The target is a Salinibacter response regulator with a CheY-like receiver domain.

Target sequence: MAHLKGKLQNAMQTESTSGDSAGQPALPSILFVEDDRETQFLIKEMMEGTCEVVSAGSAEEALEVLSKRFGGEPPDLFLMDIRLPGSRSGAELLHLLQDFGLAEEVPAVALTTYAGPGDREALLEEGFDEYVSKPFSREELSRAIDQVLSGASPARE

Starting nanobody, numbered sequentially along its chain: DVQLVESGGGLVQAGGSLRLSCAASGFTISSSDMYWGRQAPGKGREWVSFIMYSGGFTAYASSVKGRFTISRDNAKNTLYLQMNNLKPEDTALYYCAKLTFVNDKRIYSWGQGTQVTVSS

Predicted structure:
């Protein structure tokens, strides 16, 4: 249960899980849902050395990735573009993840093109813990991720 | 009006099998995401299985994966849950649910449920 909160704070200072890491702490994992491959590459490069980013190009692919690569266990963070092509938005995907019990202790950060004050309140009501407006800098992205991982707790119900 | 009517429950010994049905009316079953959920006495509802409206993705709760199979028959407008290798822990009221998203908000329509009781 401490693996979510402790992973970010301990990434630089504490012992890794045994067996696999010789002197390196495990990096937090991010499932990044974004259809644009250039943005997928950018985020992966921005977070190099800080987080392990696994990308999915659609909500459907994200669900398949969770089932197959994560073994049905959640990542340490969801990063979701709100506008995805196809049948599911990022918010709708988050609601499905909540239904599956995969989002109860996992912070979710929205990527959005447009966020005024009312938009932030709407995103929080959908279950997102924070948002990052496009276009964004490495510093803006890192700050949002650090904020939710370091201060995050599961929804209290 | 949307209606969901579950059937096929009953008493079965551990290790046995049951097939649940959910007859849908008031909508086309292949146009909506569909769930099987269950509720044991004194417990909250938990999801059991999911089929996306497209039919291209299905999911299962870890406690039933490998034993339960969700399917549907679009011609009969009916959702199914094949339950194999049943355990006493599977004893619950089983219900199907239709999920629709309106402005990114979840809207559920529930059936009344069918009782499954697994004796040891």

Every structure and binding outcome here is computed, and none has been measured.

The first design makes the change p.Asp33Arg in the binder's CDR1, where the aspartate forms a salt bridge with target Arg88. The predicted outcome for binding is a steep decline, and the variant cannot be placed reliably on the target. Replacing an attractive charge pair with neighbouring positive charges probably causes repulsion. The starting nanobody remains the parent, the best design so far and the basis for the next.

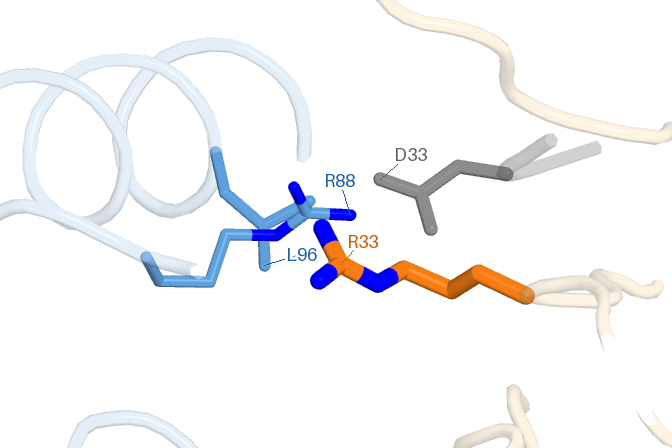
The change p.Asp33Arg, with the old side chain gray, the new one orange, and target Arg88 and Leu96 blue. The close-ups each come from a single predicted structure, whose polar contacts are dashed; the discussion ignores those that don't recur across predictions.

In CDR2, p.Met52Leu replaces a methionine that rests against target Glu60 and Leu63. This variant is predicted to be a weaker binder than the parent and is set aside. Its position on the target is uncertain. Leucine is also hydrophobic, but its shorter, branched side chain may adapt less easily in this particular parent.

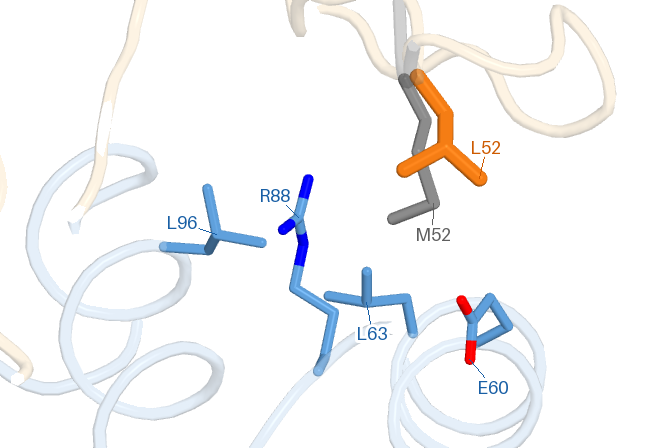
The p.Met52Leu variant laid onto the parent's pose, with target Glu60, Leu63, Arg88 and Leu96.

The design p.Met52Trp/p.Tyr108Glu alters the same methionine and a CDR3 tyrosine that hydrogen-bonds to target Asp99. The nanobody is now modelled to bind less readily, with no dependable pose, and the parent stands. Tryptophan may be too bulky, or glutamate may repel Asp99, but the two effects cannot be separated.

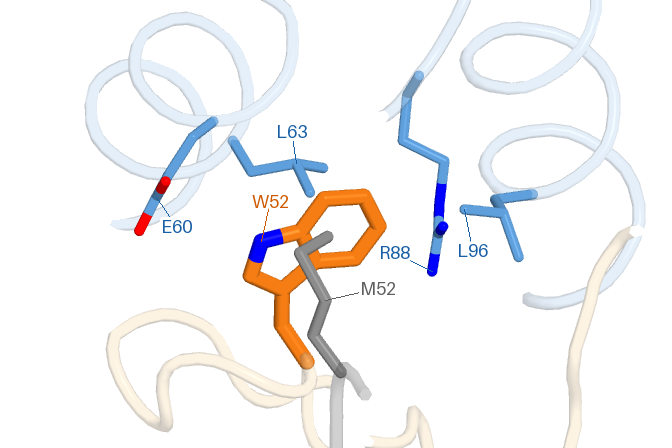
The change p.Met52Trp beside target Glu60, Leu63, Arg88 and Leu96.

The change p.Asp104Leu replaces a CDR3 aspartate that hydrogen-bonds to target Ser89, touches Ala91 and lies near the like charge of Glu92, while its backbone bonds to target His95. With leucine, the binder is expected to bind less tightly, so the change is dropped. No clear complex emerges. Leucine perhaps fits too poorly to repay the loss of the side-chain hydrogen bond.

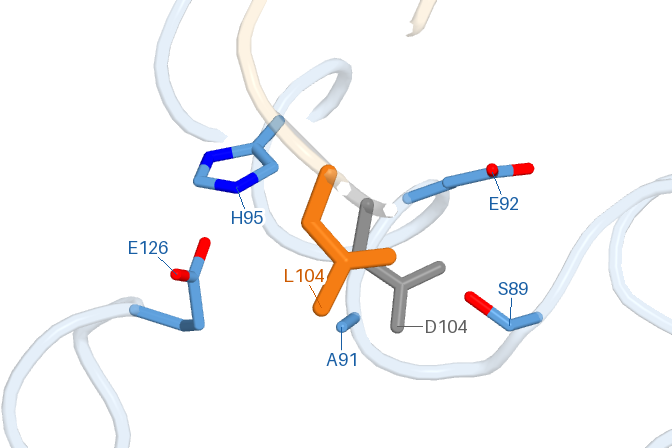
The change p.Asp104Leu among target Ser89, Ala91, Glu92, His95 and Glu126.

The binder is next changed by p.Tyr35Phe/p.Asp104Glu, altering that aspartate and a CDR1 tyrosine that lies against target Asp99 and Phe100 and hydrogen-bonds to the former. What follows is a predicted impairment of binding, and neither change is kept. The pose is uncertain, but the missing hydroxyl or a longer acid near the target's glutamates could be responsible.

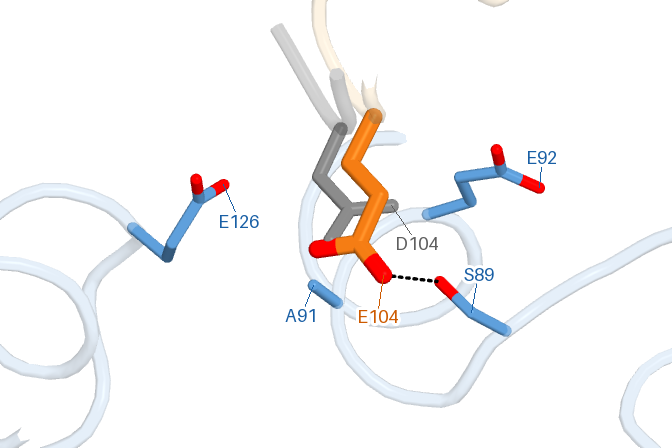
The change p.Asp104Glu with target Ser89, Ala91, Glu92 and Glu126.

The changes p.Ser54Thr/p.Tyr108His replace a CDR2 serine with no consistent target contact and the tyrosine bonded to target Asp99. The computed outcome is an improvement in binding, and this design becomes the parent. Binder Thr54 only grazes target Glu60, and binder His108 has no lasting partner. Elsewhere, binder Phe57 and Leu99 gain packing against target Leu102 and Phe100, respectively, while binder Tyr35 lets go of target Asp99 and binder Arg106 loses its bond to the backbone of target His95. A shift toward hydrophobic packing may explain the gain, although neither change can be credited alone.

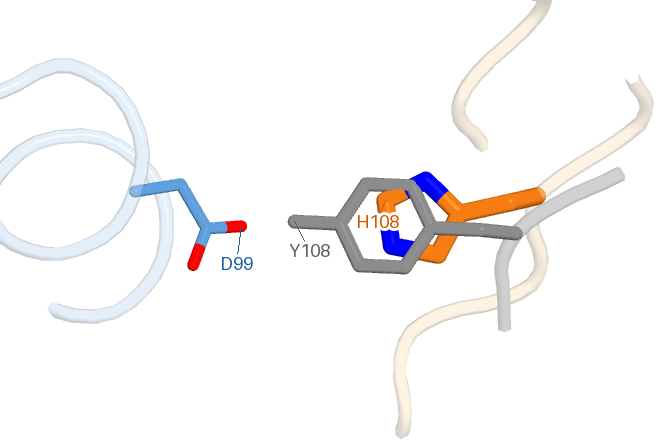
The change p.Tyr108His with target Asp99.

In CDR3, p.Arg106Tyr replaces an arginine that hydrogen-bonds to target His95 and Gln98, lies along His95 and Asp99, and forms a salt bridge with Asp99. The variant is a weaker binder in the prediction and is discarded. The tyrosine meets target Glu92, His95 and Leu96, and binder Tyr53 gains a bond to target Ser87. However, binder Phe101 leaves target Leu96, and binder Asp104 leaves target Ser89 and Ala91. The new packing apparently cannot make up for these losses and the missing salt bridge.

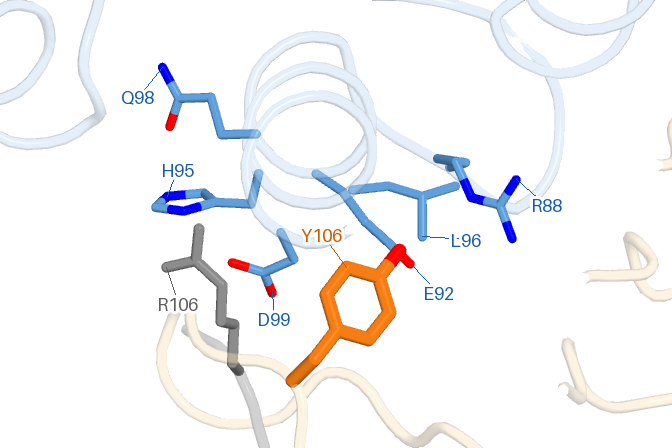
The change p.Arg106Tyr amid target Arg88, Glu92, His95, Leu96, Gln98 and Asp99.

The design p.Met52Leu/p.Leu99Tyr alters the methionine, now touching target Glu60, and the CDR3 leucine against target Phe100. The nanobody is predicted to bind more readily, making this the new parent. Binder Leu52 contacts target Glu60 and Leu63. Binder Tyr99 spreads across target Leu96, Asp99 and Phe100 and hydrogen-bonds to Asp99, although binder Phe101 loses touch with Leu96. Since p.Met52Leu alone was unfavorable in the starting nanobody, the tyrosine is the likelier source of the gain, but this pair does not isolate it.

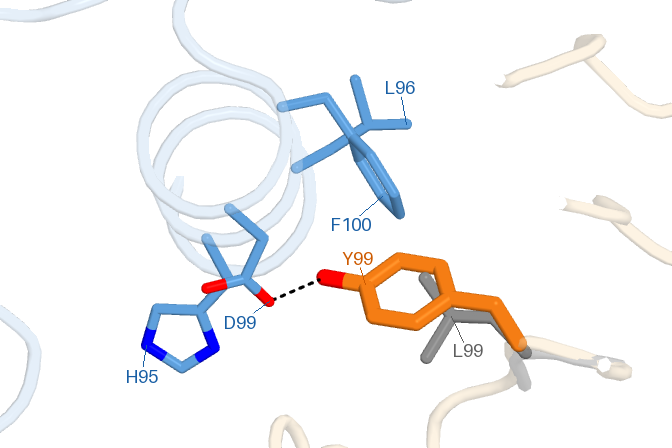
The change p.Leu99Tyr facing target His95, Leu96, Asp99 and Phe100.

The pair p.Asp104Asn/p.Arg106Met neutralizes two binder residues: the aspartate bonded to target Ser89 and His95, near Glu92 and Glu126, and the arginine that rests on target His95 and pairs with Asp99. With both changes, the binder is expected to bind far less tightly, and the parent is retained. The asparagine merely brushes target His95 and Glu126, while the methionine keeps only the packing against His95. Losing hydrogen bonds and the salt bridge together probably outweighs any relief of repulsion.

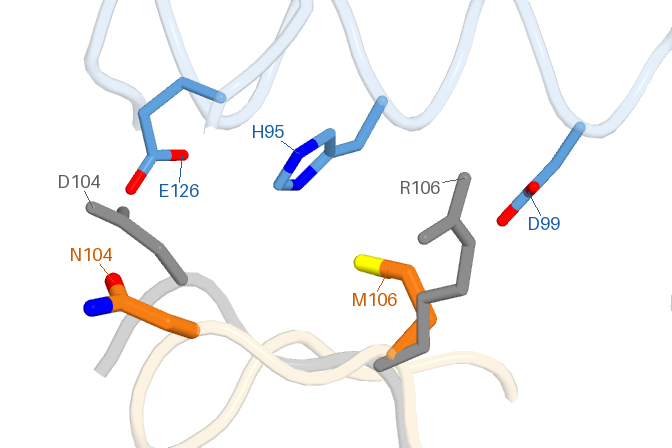
The changes p.Asp104Asn/p.Arg106Met, with the parent laid onto the new pose, beside target His95, Asp99 and Glu126.

The binder is changed by p.Asp104Val, again replacing the aspartate that bonds to target Ser89 close to Glu92 and Glu126. An enhancement of predicted binding follows, and this design becomes the parent. Valine sits against both glutamates, and its backbone hydrogen-bonds to target Glu92 and His95. Removing a negative charge from this acidic patch probably helps. Leucine also removed it and fared worse in the starting nanobody, however, so valine's compact, beta-branched shape seems to matter too.

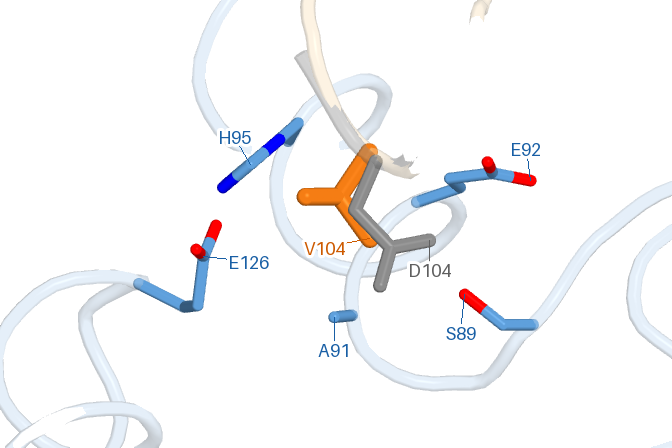
The change p.Asp104Val among target Ser89, Ala91, Glu92, His95 and Glu126.

The change p.Tyr99Met removes the binder ring that covers target Leu96, Asp99 and Phe100, along with its hydrogen bond to Asp99. The modelled outcome is a decline in binding, so tyrosine stays. Methionine only skims target Arg88 and Leu96. Packing shifts elsewhere: target Phe100, for example, gains binder Phe57 and Ala59 but loses binder Tyr35. A flexible chain seems a poor substitute for a broad ring with a polar tip.

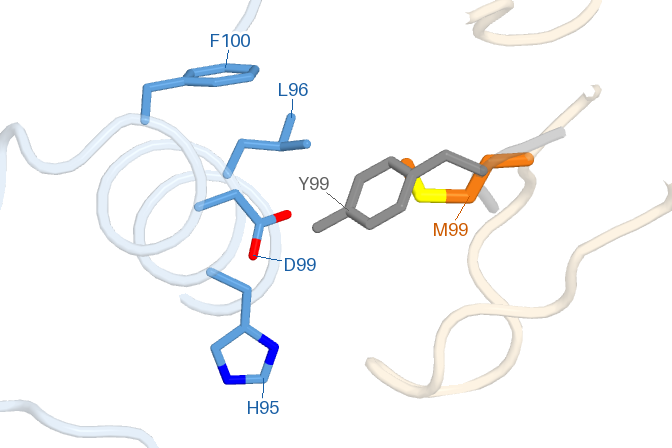
The change p.Tyr99Met near target His95, Leu96, Asp99 and Phe100.

At the same position, p.Tyr99Phe removes only the hydroxyl that bonds to target Asp99. This variant is computed to be a much weaker binder than the parent and is not kept. The ring now contacts only target Leu96, which binder Phe101 also regains, while binder Tyr35 loses target Phe100. The hydroxyl probably both supplies a bond and holds the ring in place. The contacts do not explain why phenylalanine costs more than methionine.

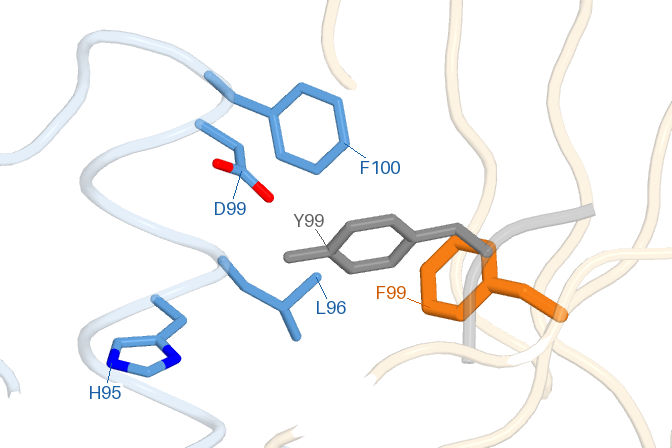
The change p.Tyr99Phe near target His95, Leu96, Asp99 and Phe100.

The design p.Tyr99Phe/p.Arg106Tyr alters both binder residues that hold target Asp99, one by a hydrogen bond and the other by a salt bridge. The nanobody is now predicted to bind far less readily, and no trustworthy pose is found. Each change was unfavorable alone, and together they probably deprive the target aspartate of its polar partners. The parent stands.

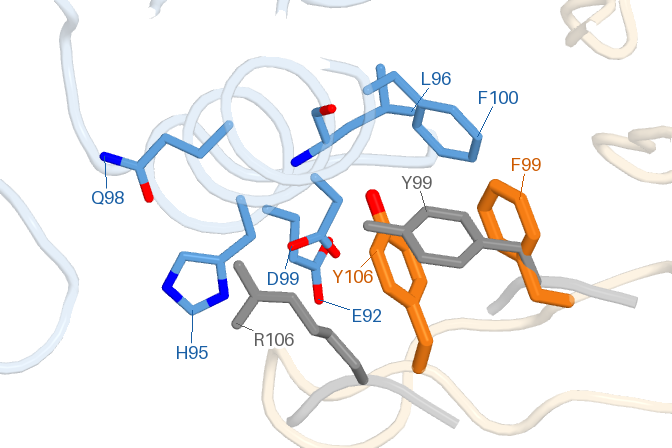
The changes p.Tyr99Phe/p.Arg106Tyr with target Glu92, His95, Leu96, Gln98, Asp99 and Phe100.

The change p.Tyr35Phe now comes alone, at a binder tyrosine whose only target contact is Phe100. With it, the binder is expected to bind less tightly, and tyrosine is retained. The ring still meets Phe100, but binder Val104 loses its backbone bonds to target Glu92 and His95 and its packing against Glu92. The hydroxyl may therefore act indirectly, helping to position CDR3.

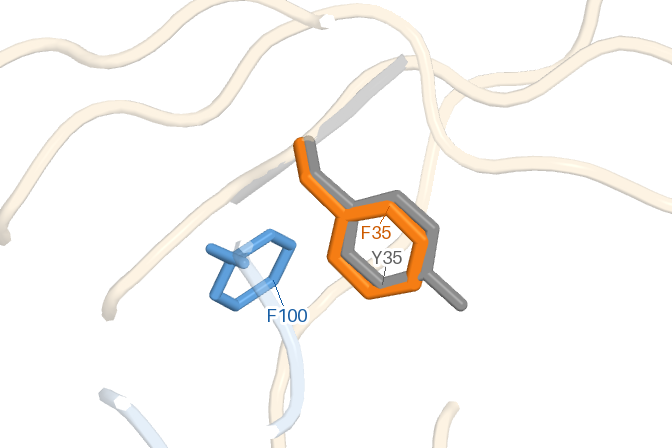
The change p.Tyr35Phe beside target Phe100.

The binder is changed by p.Phe50Tyr/p.Arg106Lys, at a CDR2 ring lying against target Leu96 and Phe100 and at the arginine spanning target His95 and Asp99. What follows is impaired binding in the prediction, and the pair is dropped. Binder Tyr50 keeps the ring's contacts. Lysine preserves the salt bridge but loses His95, and binder Tyr99 no longer packs against target Asp99. Either a hydroxyl in a hydrophobic patch or the loss of arginine's flat guanidinium group could be the cost.

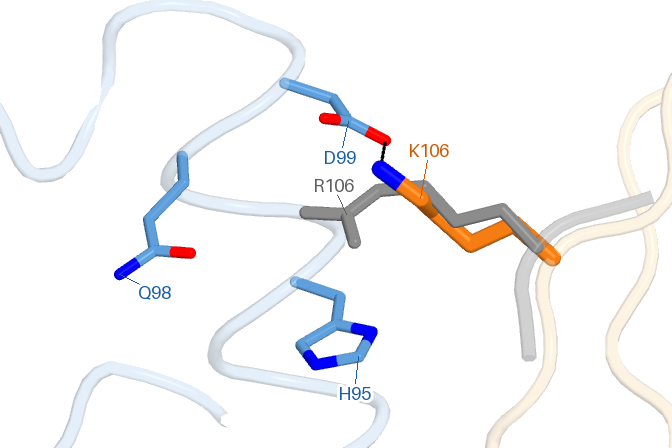
The change p.Arg106Lys with target His95, Gln98 and Asp99.

The changes p.Asp33Gln/p.Phe101Asn replace the aspartate paired with target Arg88 and a CDR3 ring resting on target Arg88, Glu92 and His95. The predicted outcome is a large decline in binding, with no reliable placement, and the parent is kept. Both the lost charge pair and the lost aromatic surface may contribute, in unknown shares.

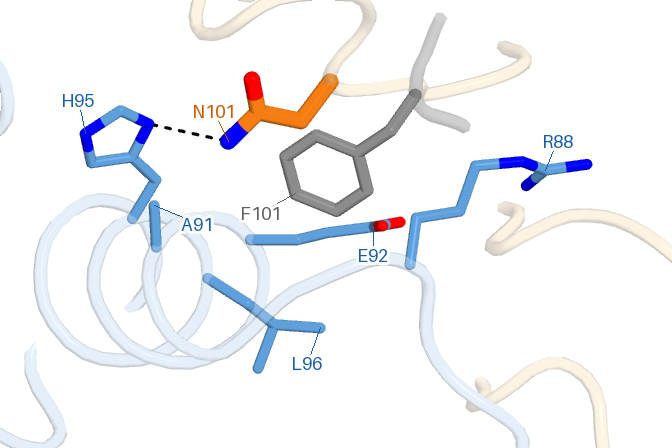
The change p.Phe101Asn amid target Arg88, Ala91, Glu92, His95 and Leu96.

The design p.Thr54Ser/p.Val104Leu alters the threonine grazing target Glu60 and the valine engaging target Glu92, His95 and Glu126. It is modelled as a weaker binder than the parent and is set aside. Serine finds no stable partner, binder Leu52 loses target Glu60, and binder Leu104 keeps only packing against target Glu92. The missing backbone bonds suggest again that leucine fits poorly here, though the serine may share the blame.

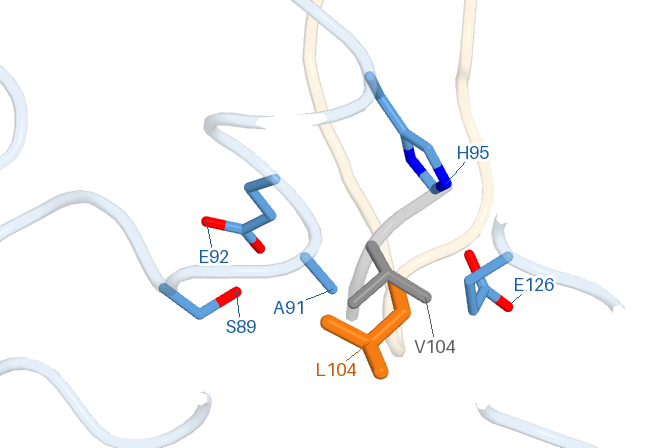
The change p.Val104Leu among target Ser89, Ala91, Glu92, His95 and Glu126.

The pair p.Tyr35Ile/p.Thr54His replaces the tyrosine against target Phe100 and the threonine near target Glu60. The nanobody is now expected to bind much less readily, so neither change is adopted. Isoleucine still touches Phe100, and histidine both contacts and hydrogen-bonds to target Glu64. Yet binder Tyr53 loses a bond to target Glu60, binder Tyr99 its packing against target Asp99, and binder Val104 its backbone bond to target Glu92. The local gain seems to be outweighed by disturbance across the interface.

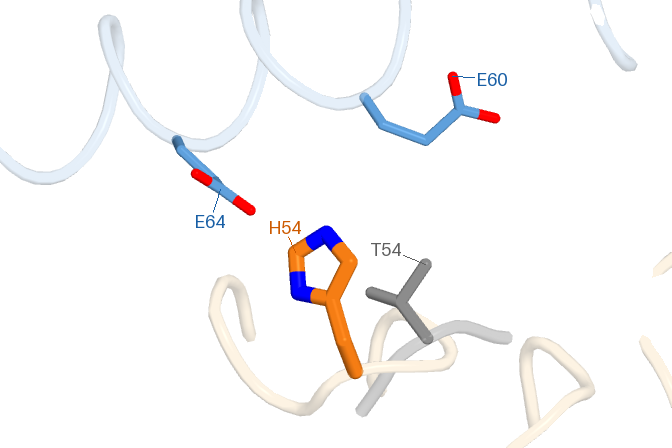
The change p.Thr54His beside target Glu60 and Glu64.

The best design overall carries p.Met52Leu/p.Ser54Thr/p.Leu99Tyr/p.Asp104Val/p.Tyr108His. It is predicted to bind far better than the starting nanobody, and its interface is modelled with confidence.

Final sequence: DVQLVESGGGLVQAGGSLRLSCAASGFTISSSDMYWGRQAPGKGREWVSFILYTGGFTAYASSVKGRFTISRDNAKNTLYLQMNNLKPEDTALYYCAKYTFVNVKRIHSWGQGTQVTVSS

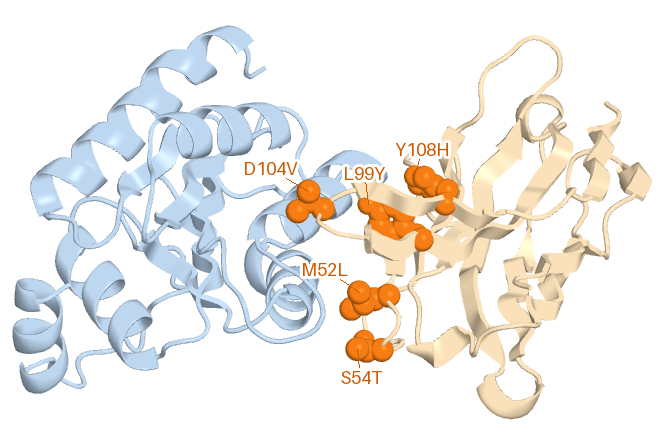
The whole final complex, with the target pale blue, the binder pale orange and the side chains that differ from the start as orange spheres.

The predictions favor a binder that covers the target's hydrophobic helical surface and pairs with the charges around it. Binder Tyr35, Trp47, Phe50 and Tyr99 gather around target Phe100, with the latter two also reaching Leu96. Binder Leu52 and Phe57 cover target Leu63, and binder Tyr53 hydrogen-bonds to target Glu60. Target Arg88 is best met by an acid at binder position 33, alongside the ring at 101. Target Asp99 is best met by tyrosine at binder position 99 and arginine at 106. Near target Glu92 and Glu126, a compact, uncharged valine at binder position 104 is preferred. Binder Thr54 and His108 are favored as a pair, though they make little direct contact.

The predictions disfavor a positive charge at binder position 33, removal of the hydroxyl at 35 or 99, and leucine at 104. Every design that replaces binder Arg106 also fares worse. Changes that look conservative, or that add a local contact, are best avoided when they loosen the modelled hold of CDR3 on the target helix running from Glu92 to Phe100.